Nanobody replacements against dihydrofolate reductase

Target, dihydrofolate reductase from Clostridiales bacterium: MQAIVAVDLNYAIGNKGQMLYHLPDDLKHFARITRGKTLVMGRATLESLPGGKPLKDRLNIVLTRNRDYQAEGAVVLHSTQELAEYIADIPPDDVMLIGGDSLYHELIDCCDKAYVTKIDAVTQADSFFPNLDDKANWELVSCSPTQEQNGLHFSYCEYVNQMVEPLL

Starting nanobody, numbered sequentially along the chain: QVQLQESGGGLVQPGGSLRLSCAASGSLGRFIGMGWYRQTPGNQRELVATIYPYDFKRYADSLKGRFTISRENAENTVYLQMNSLKPEDTAIYYCKYIAFDRSSRAEDYWGQGTQVTVSS

Here is the predicted structure of the unmutated complex.
């Protein structure tokens, strides 16, 4: 399983269920990387998507402990064991963790790679991504040149996990 | 128990077409996925195609464009349309049905297999 995220200087990813920054080029980057893949997300992340709907041309999995939750067009799973069994026959490179905060913290060490967009900004936030630079098992392996859009500077970085934990 | 009934295998000339079908019946559980695998002697079963909820489909990279998986929503039946068949496609084709049981454990159910032979 791989992860994809956009973070600011404080590793912030959202505030009150909304994205922090308007970066159309990062949305295109996200769409390019996730096309035709299986997505794993929490309920809040699904509801933050355009129109509150699953992304087209992808298998959308919502992982939630709420057994009454329903989402048309998404597969709803209720545990990491159900997730592991559901994706067992899917190549790990075709499974993408896309958020949010609690799922990133719970599952990031089960990922072997992370696509991390780094935004050179700070703002008020209530949702965060784990700082991979503080984790001994994660290594930064590349970053793109700094880009600019809408007055924001950002780079596309990639991390690899040297000690992948089994998804249980 | 899930029972799988496969049909549509047989002998075909190179460049020909076949359509496999697999009907699932019995205590089906909570559906996860359904599809086709194939096996040649001395080798492990390999993915051909799987269909997931909401018509999401996966194919083996080498078969993309020649094979098409489809599902009849009301009948728990999947089909494999195989076009432009080659001698290398000769194998036993197995239907697979995957569901969660009541304990939320995934169970794999396999058909008996149907022989596809492409004579050169």
């Amino acid at each position: 399983m791989q992860a994809i995220v956009a973070v600011d200087l404080n590793y912030a990813i959202g505030n009150k269920g909304q994205m922090l920054y308007h970066l159309p080029d990062d949305l295109k980057h996200f769409a390019r990387i996730t096309r035709g893949k299986t997505l794993v997300m929490g309920r809040a992340t699904l509801e933050s998507l355009p129109g509150g709907k699953p992304l087209k041309d992808r298998l959308n999995i919502v992982l939630t402990r709420n057994r009454d939750y329903q989402a048309e067009g998404a597969v709803v799973l209720h545990s990491t064991q159900e997730l592991a069994e559901y994706i067992a026959d899917i190549p790990p490179d075709d499974v993408m963790l896309i958020g949010g905060d609690s799922l990133y913290h719970e599952l990031i060490d089960c990922c072997d790679k992370a696509y991390v967009t780094k935004i050179d900004a700070v703002t008020q936030a209530d949702s965060f991504f784990p700082n991979l630079d503080d984790k001994a098992n994660w290594e930064l392996v590349s970053c793109s040149p700094t880009q600019e859009q809408n007055g924001l500077h950002f780079s596309y970085c990639e991390y690899v996990n040297q000690m992948v934990e089994p998804l249980l | 128990q899930v029972q799988l009934q496969e049909s549509g295998g047989g002998l075909v000339q190179p460049g020909g077409s076949l359509r496999l079908s697999c009907a699932a019946s019995g205590s089906l559980g909570r559906f996860i996925g359904m599809g086709w695998y194939r096996q040649t002697p001395g080798n492990q079963r390999e993915l051909v195609a799987t269909i997931y909820p909401y018509d999401f489909k996966r194919y083996a990279d080498s078969l993309k464009g020649r094979f098409t998986i489809s599902r009849e929503n009301a009948e728990n039946t999947v089909y494999l349309q195989m076009n432009s068949l080659k001698p290398e496609d000769t194998a036993i084709y197995y239907c697979k049905y995957i569901a969660f049981d009541r304990s939320s454990r995934a169970e794999d159910y396999w058909g008996q297999g149907t022989q596809v032979t492409v004579s050169s």

All structures and binding outcomes here are computed predictions, not laboratory measurements.

1. Problem: In the binder's CDR3, F100 rests against target L77, E82 and Y86, while R105 grazes target Q81 and E85. What do F100->Q and R105->M do? Solution: Predicted binding is much weaker than at the start, and no reliable pose emerges. Losing the ring probably hurts, though the two effects cannot be separated.

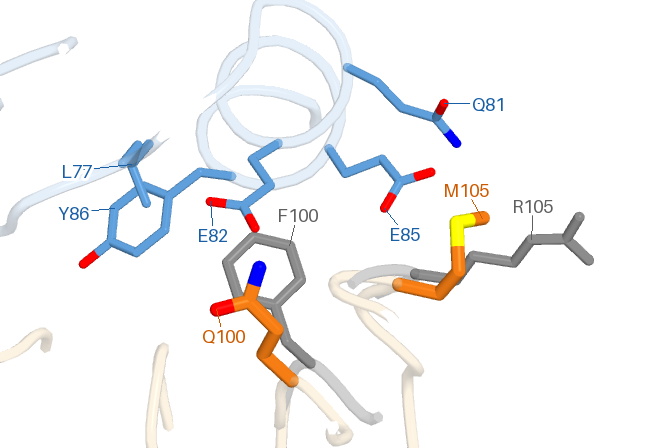
F100->Q and R105->M overlaid on the earlier pose, with old side chains gray, new ones orange, and target L77, Q81, E82, E85 and Y86 blue. Dashes in these pictures mark polar contacts in a single prediction; the discussion ignores those that don't recur across predictions.

2. Problem: Binder Y54 in CDR2 lies against target G73 and A74, and binder S104 in CDR3 hydrogen-bonds to target E82. How do Y54->K and S104->T fare? Solution: The predicted loss is large, with no dependable placement. Lysine may cover the target loop poorly, or threonine's extra methyl may crowd E82.

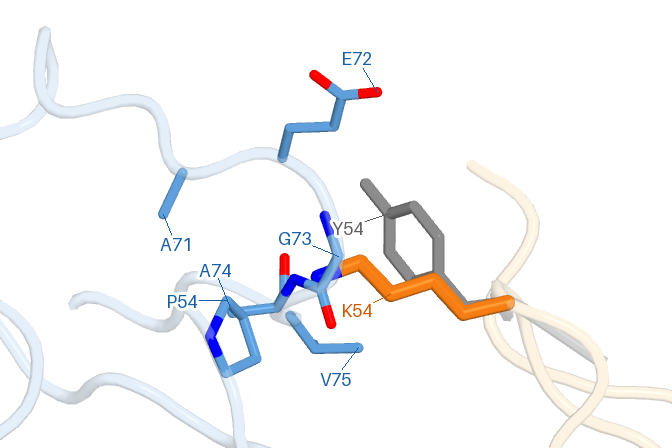
Y54->K on the earlier pose, beside target G73, A74 and V75.

3. Problem: Binder R58 in CDR2 touches target I90 and P91 and forms a salt bridge with target D94. What follows from R58->H? Solution: This candidate is expected to be a much weaker binder, and its pose is uncertain. Histidine, shorter and mostly neutral, probably matches neither arginine's reach nor its attraction to an acidic surface.

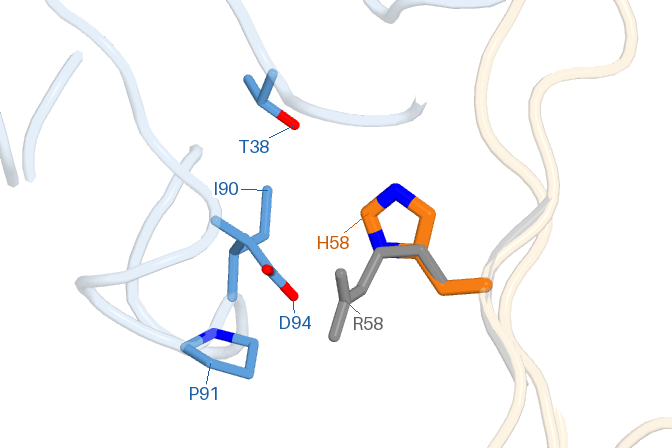
R58->H on the earlier pose, near target I90, P91 and D94.

4. Problem: Binder K96 in CDR3 makes a salt bridge with target D89. What does K96->N change? Solution: Predicted binding is far weaker, without a settled pose. A short, neutral amide cannot form that bridge, which suggests that the charge pair matters.

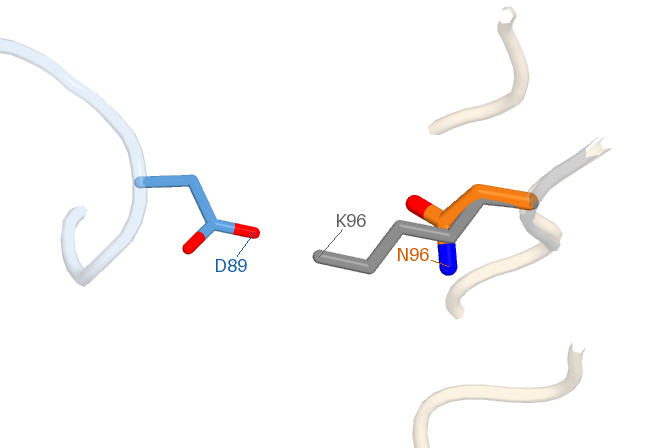
K96->N on the earlier pose, near target D89.

5. Problem: In CDR2, binder Y54 meets target G73 and A74, and binder F56 covers target G36, R58 and L59. What happens with Y54->S and F56->Y? Solution: A large predicted loss leaves the starting design as the current lead. No trustworthy pose is available, but serine plausibly gives up the packing a ring provides.

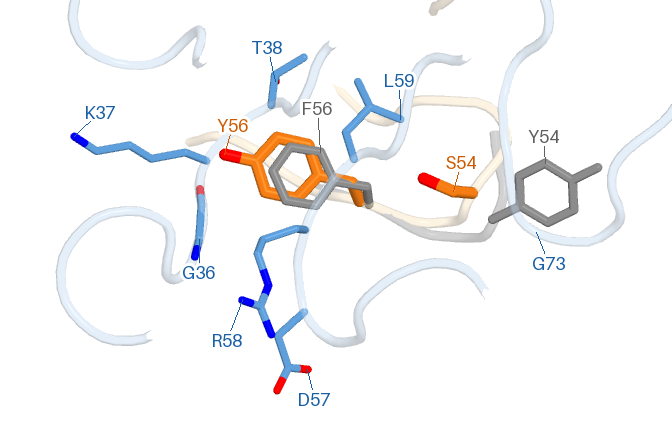
Y54->S and F56->Y on the earlier pose, with target G36, R58, L59 and G73.

6. Problem: Binder Y54 contacts target G73 and A74. In CDR3, I98 brushes target D89, and binder R102 has no lasting partner. What do Y54->F, I98->V and R102->S do? Solution: Predicted binding is much stronger, and all three replacements enter the current lead. F54 and V98 keep the earlier contacts, S102 stays free, and binder Y52 loses touch with target Y86. The hydroxyl at 54 seems dispensable, but the contacts neither explain the gain nor single out a replacement.

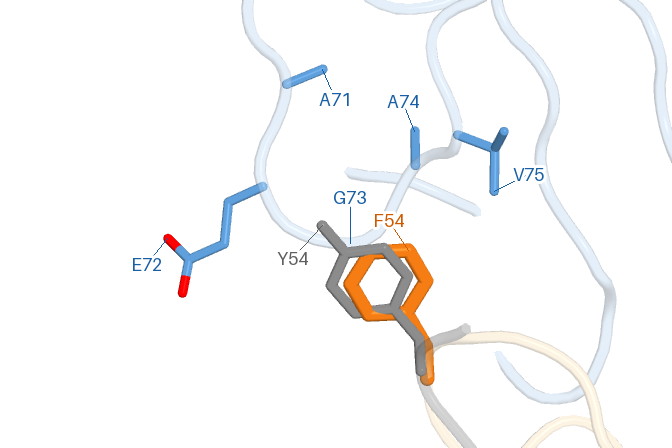
Y54->F beside target G73, A74 and V75.

7. Problem: Binder I32 in CDR1 meets target Y86 through packing and a backbone hydrogen bond, while binder R58 touches target P91 and pairs with D94. How do I32->L and R58->E compare? Solution: The candidate is expected to be a far weaker binder and cannot be placed reliably. Glutamate probably repels D94, although leucine's different branching may contribute.

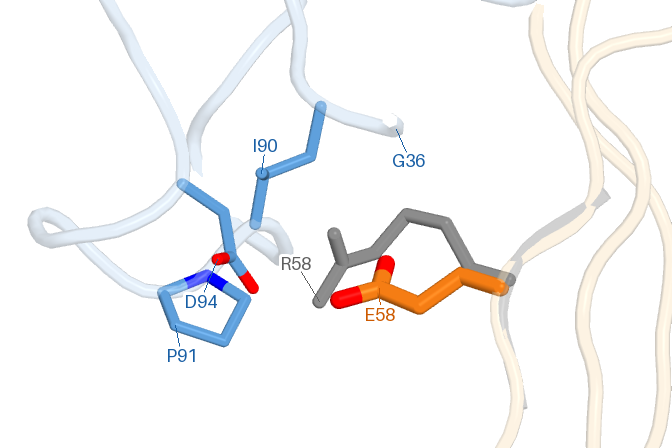
R58->E on the earlier pose, near target P91 and D94.

8. Problem: Binder F56 lies across target G36, K37, D57, R58 and L59, and binder F100 against target L77, E82 and Y86. What comes of F56->D and F100->Y? Solution: Predicted binding is much weaker. The pose changes: D56 only skims target R67, V76 and H78, while Y100 meets target R58 and L59 and hydrogen-bonds to the G73 backbone. Exchanging a broad ring for a small acid at 56 is the likelier cause.

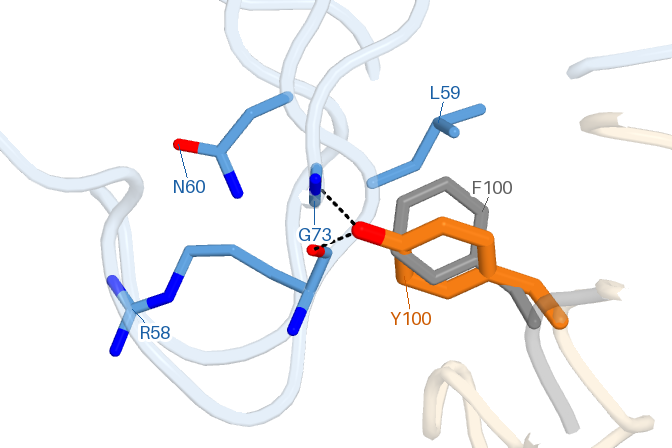
F100->Y near target R58, L59 and G73, with the old binder laid onto the new pose.

9. Problem: Neither binder G33 in CDR1 nor S103 in CDR3 touches the target consistently. What do G33->S and S103->R do? Solution: They bring a predicted gain and join the current lead. Neither new residue makes steady contact, and binder R58 loses its bridge to target D94, so the contacts offer no explanation. Altered loop flexibility or added positive charge might help.

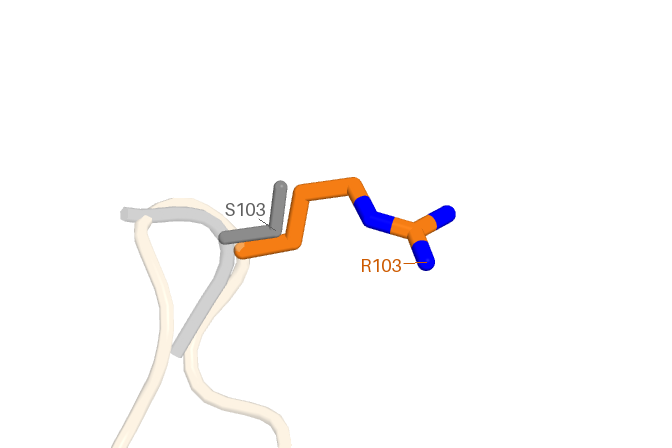
S103->R, with no target residue close enough to draw.

10. Problem: In CDR2, binder Y52 touches target L59 and I90, binder F56 covers target G36 and D57 to L59, and binder R58 meets target P91. How do Y52->F, F56->I and R58->E fare? Solution: The predicted loss is large, and the pose is unresolved. Removing the ring at 56 and placing an acid near target D94 are both plausible causes.

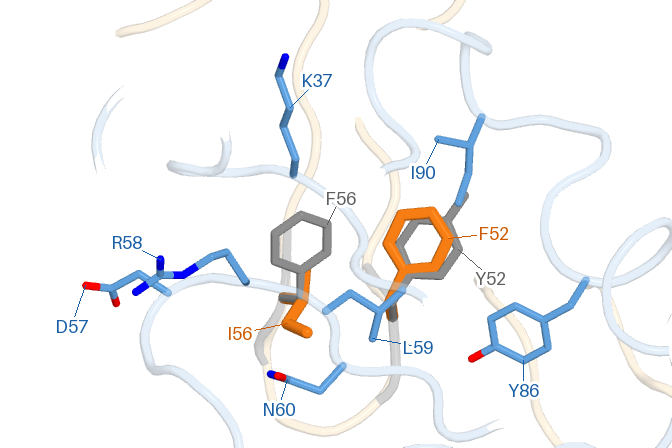
Y52->F and F56->I on the earlier pose, near target R58, L59 and I90.

11. Problem: Binder Y52 contacts target L59 and I90, its CDR2 neighbour P53 sits against target V75, and binder V98 grazes target D89. What follows from Y52->N, P53->I and V98->T? Solution: A much weaker binder is expected, with no convincing placement. Losing tyrosine's bulk or proline's restraint could disturb the fit of CDR2.

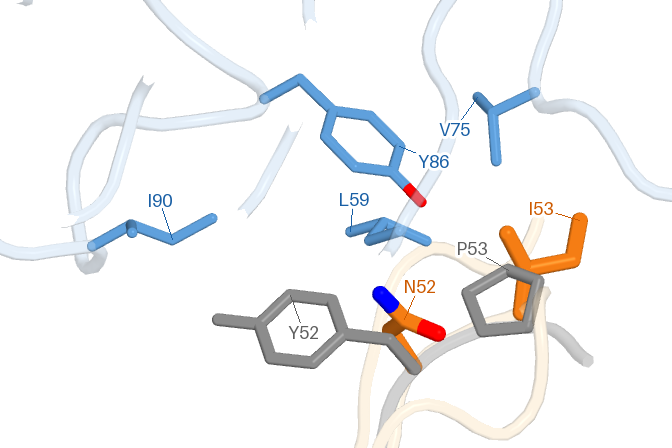
Y52->N and P53->I on the earlier pose, near target L59, V75 and I90.

12. Problem: Binder P53 touches target V75, and binder F56 spans target G36 and D57 to L59. What happens with P53->L and F56->Y? Solution: Predicted binding is far weaker, and no pose is secure. Leucine may loosen a turn that proline holds, though its effect is not isolated from the added hydroxyl at 56.

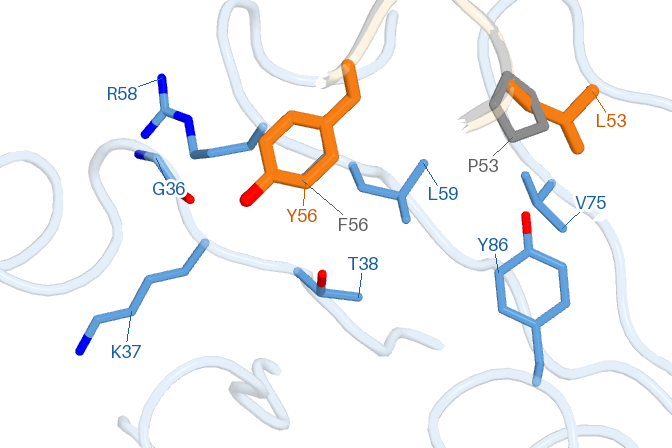
P53->L and F56->Y on the earlier pose, near target G36, L59 and V75.

13. Problem: With binder P53 still against target V75 and binder F56 over the patch around target L59, what do P53->N and F56->S do? Solution: The result is a predicted loss. The binder relocates, with N53 making backbone hydrogen bonds to target R65 and E106, and S56 hydrogen-bonding to target T80 and E106. These polar contacts apparently do not make up for the original nonpolar packing.

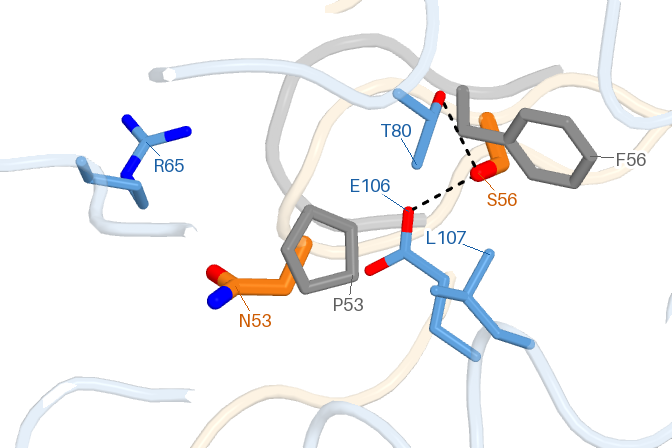
P53->N and F56->S near target R65, T80 and E106, with the old binder laid onto the new pose.

14. Problem: Binder D108 in CDR3 sits close to target D89. What does D108->R change? Solution: Predicted binding is stronger, and this candidate becomes the current lead. R108 forms a salt bridge with D89, binder R58 regains its bridge to target D94, and binder S104 adds a backbone hydrogen bond to target Q81. Turning repulsion between two acids into attraction probably accounts for the gain.

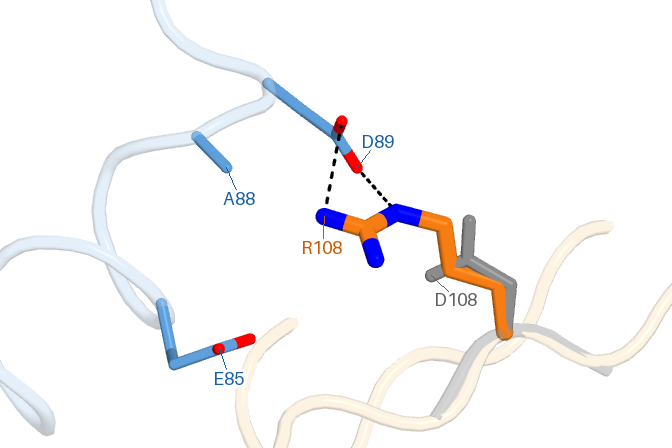
D108->R beside target E85, A88 and D89.

15. Problem: Binder F100 rests against target L77, E82 and Y86. How does F100->Y fare alone? Solution: Predicted binding is essentially unchanged, so the current lead keeps F100. Tyrosine preserves the packing and adds a hydrogen bond to the backbone of target E82. That bond may merely repay the cost of taking the hydroxyl out of water. This tolerance also points toward F56->D as the trouble in candidate 8.

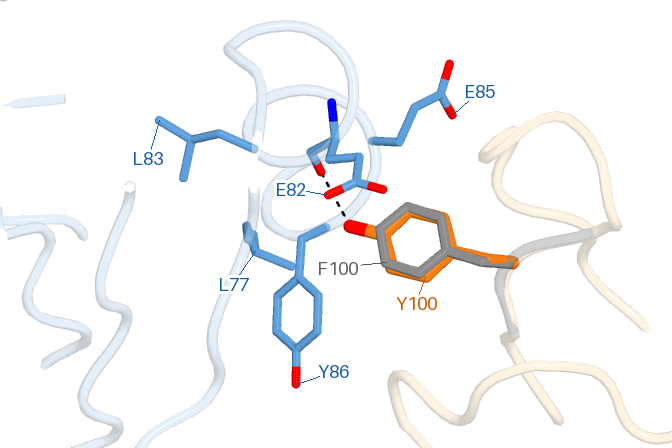
F100->Y beside target L77, E82 and Y86.

16. Problem: Binder F56 covers target G36, K37 and D57 to L59, while binder R58 touches target P91 and pairs with D94. What comes of F56->Y and R58->F? Solution: This candidate is expected to be a weaker binder. Y56 hydrogen-bonds to the backbone of target G36 but loses D57, and F58 keeps target P91 without the salt bridge. The missing charge may be responsible, although neither replacement is tested alone and candidate 9 gains without that bridge.

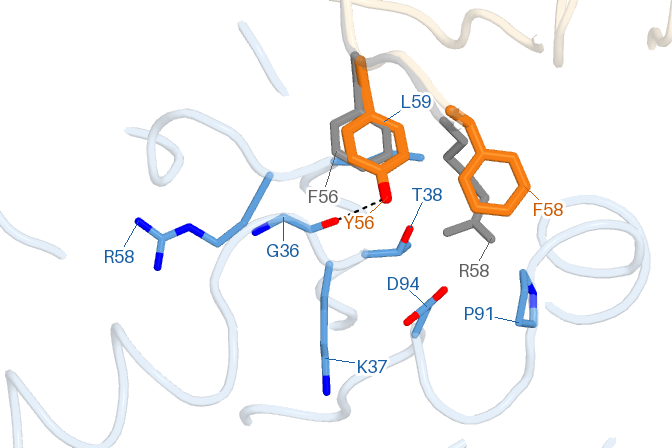
F56->Y and R58->F near target G36, L59, P91 and D94.

The best design overall is candidate 14, which carries G33->S, Y54->F, I98->V, R102->S, S103->R and D108->R. Its modelled interface is confident, and its predicted binding is much stronger than the starting design's.

Final sequence: QVQLQESGGGLVQPGGSLRLSCAASGSLGRFISMGWYRQTPGNQRELVATIYPFDFKRYADSLKGRFTISRENAENTVYLQMNSLKPEDTAIYYCKYVAFDSRSRAERYWGQGTQVTVSS

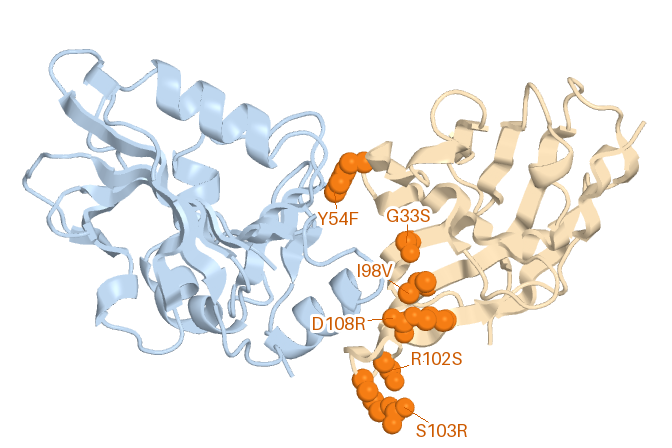
The whole final complex, with the target pale blue, the binder pale orange and side chains that differ from the start as orange spheres.

The predictions favor a binder that meets this target's acidic residues with long, positive side chains: K96 and R108 at target D89, and R58 at target D94. Binder R30 and R105 also pair with target E82 and E85 respectively, though neither is tested alone.

They also favor rings for packing: binder F54 over target G73 to V75, binder F56 across target G36, K37 and D57 to L59, and phenylalanine or tyrosine at 100 against target L77, E82 and Y86. Binder I32, Y52, P53 and S104 supply further packing or hydrogen bonds and appear worth keeping, on the evidence of combined replacements. The predictions argue against acids at binder positions 58 and 108, short neutral residues at 58 and 96, nonaromatic residues at 54, 56 and 100, and giving up the proline at 53.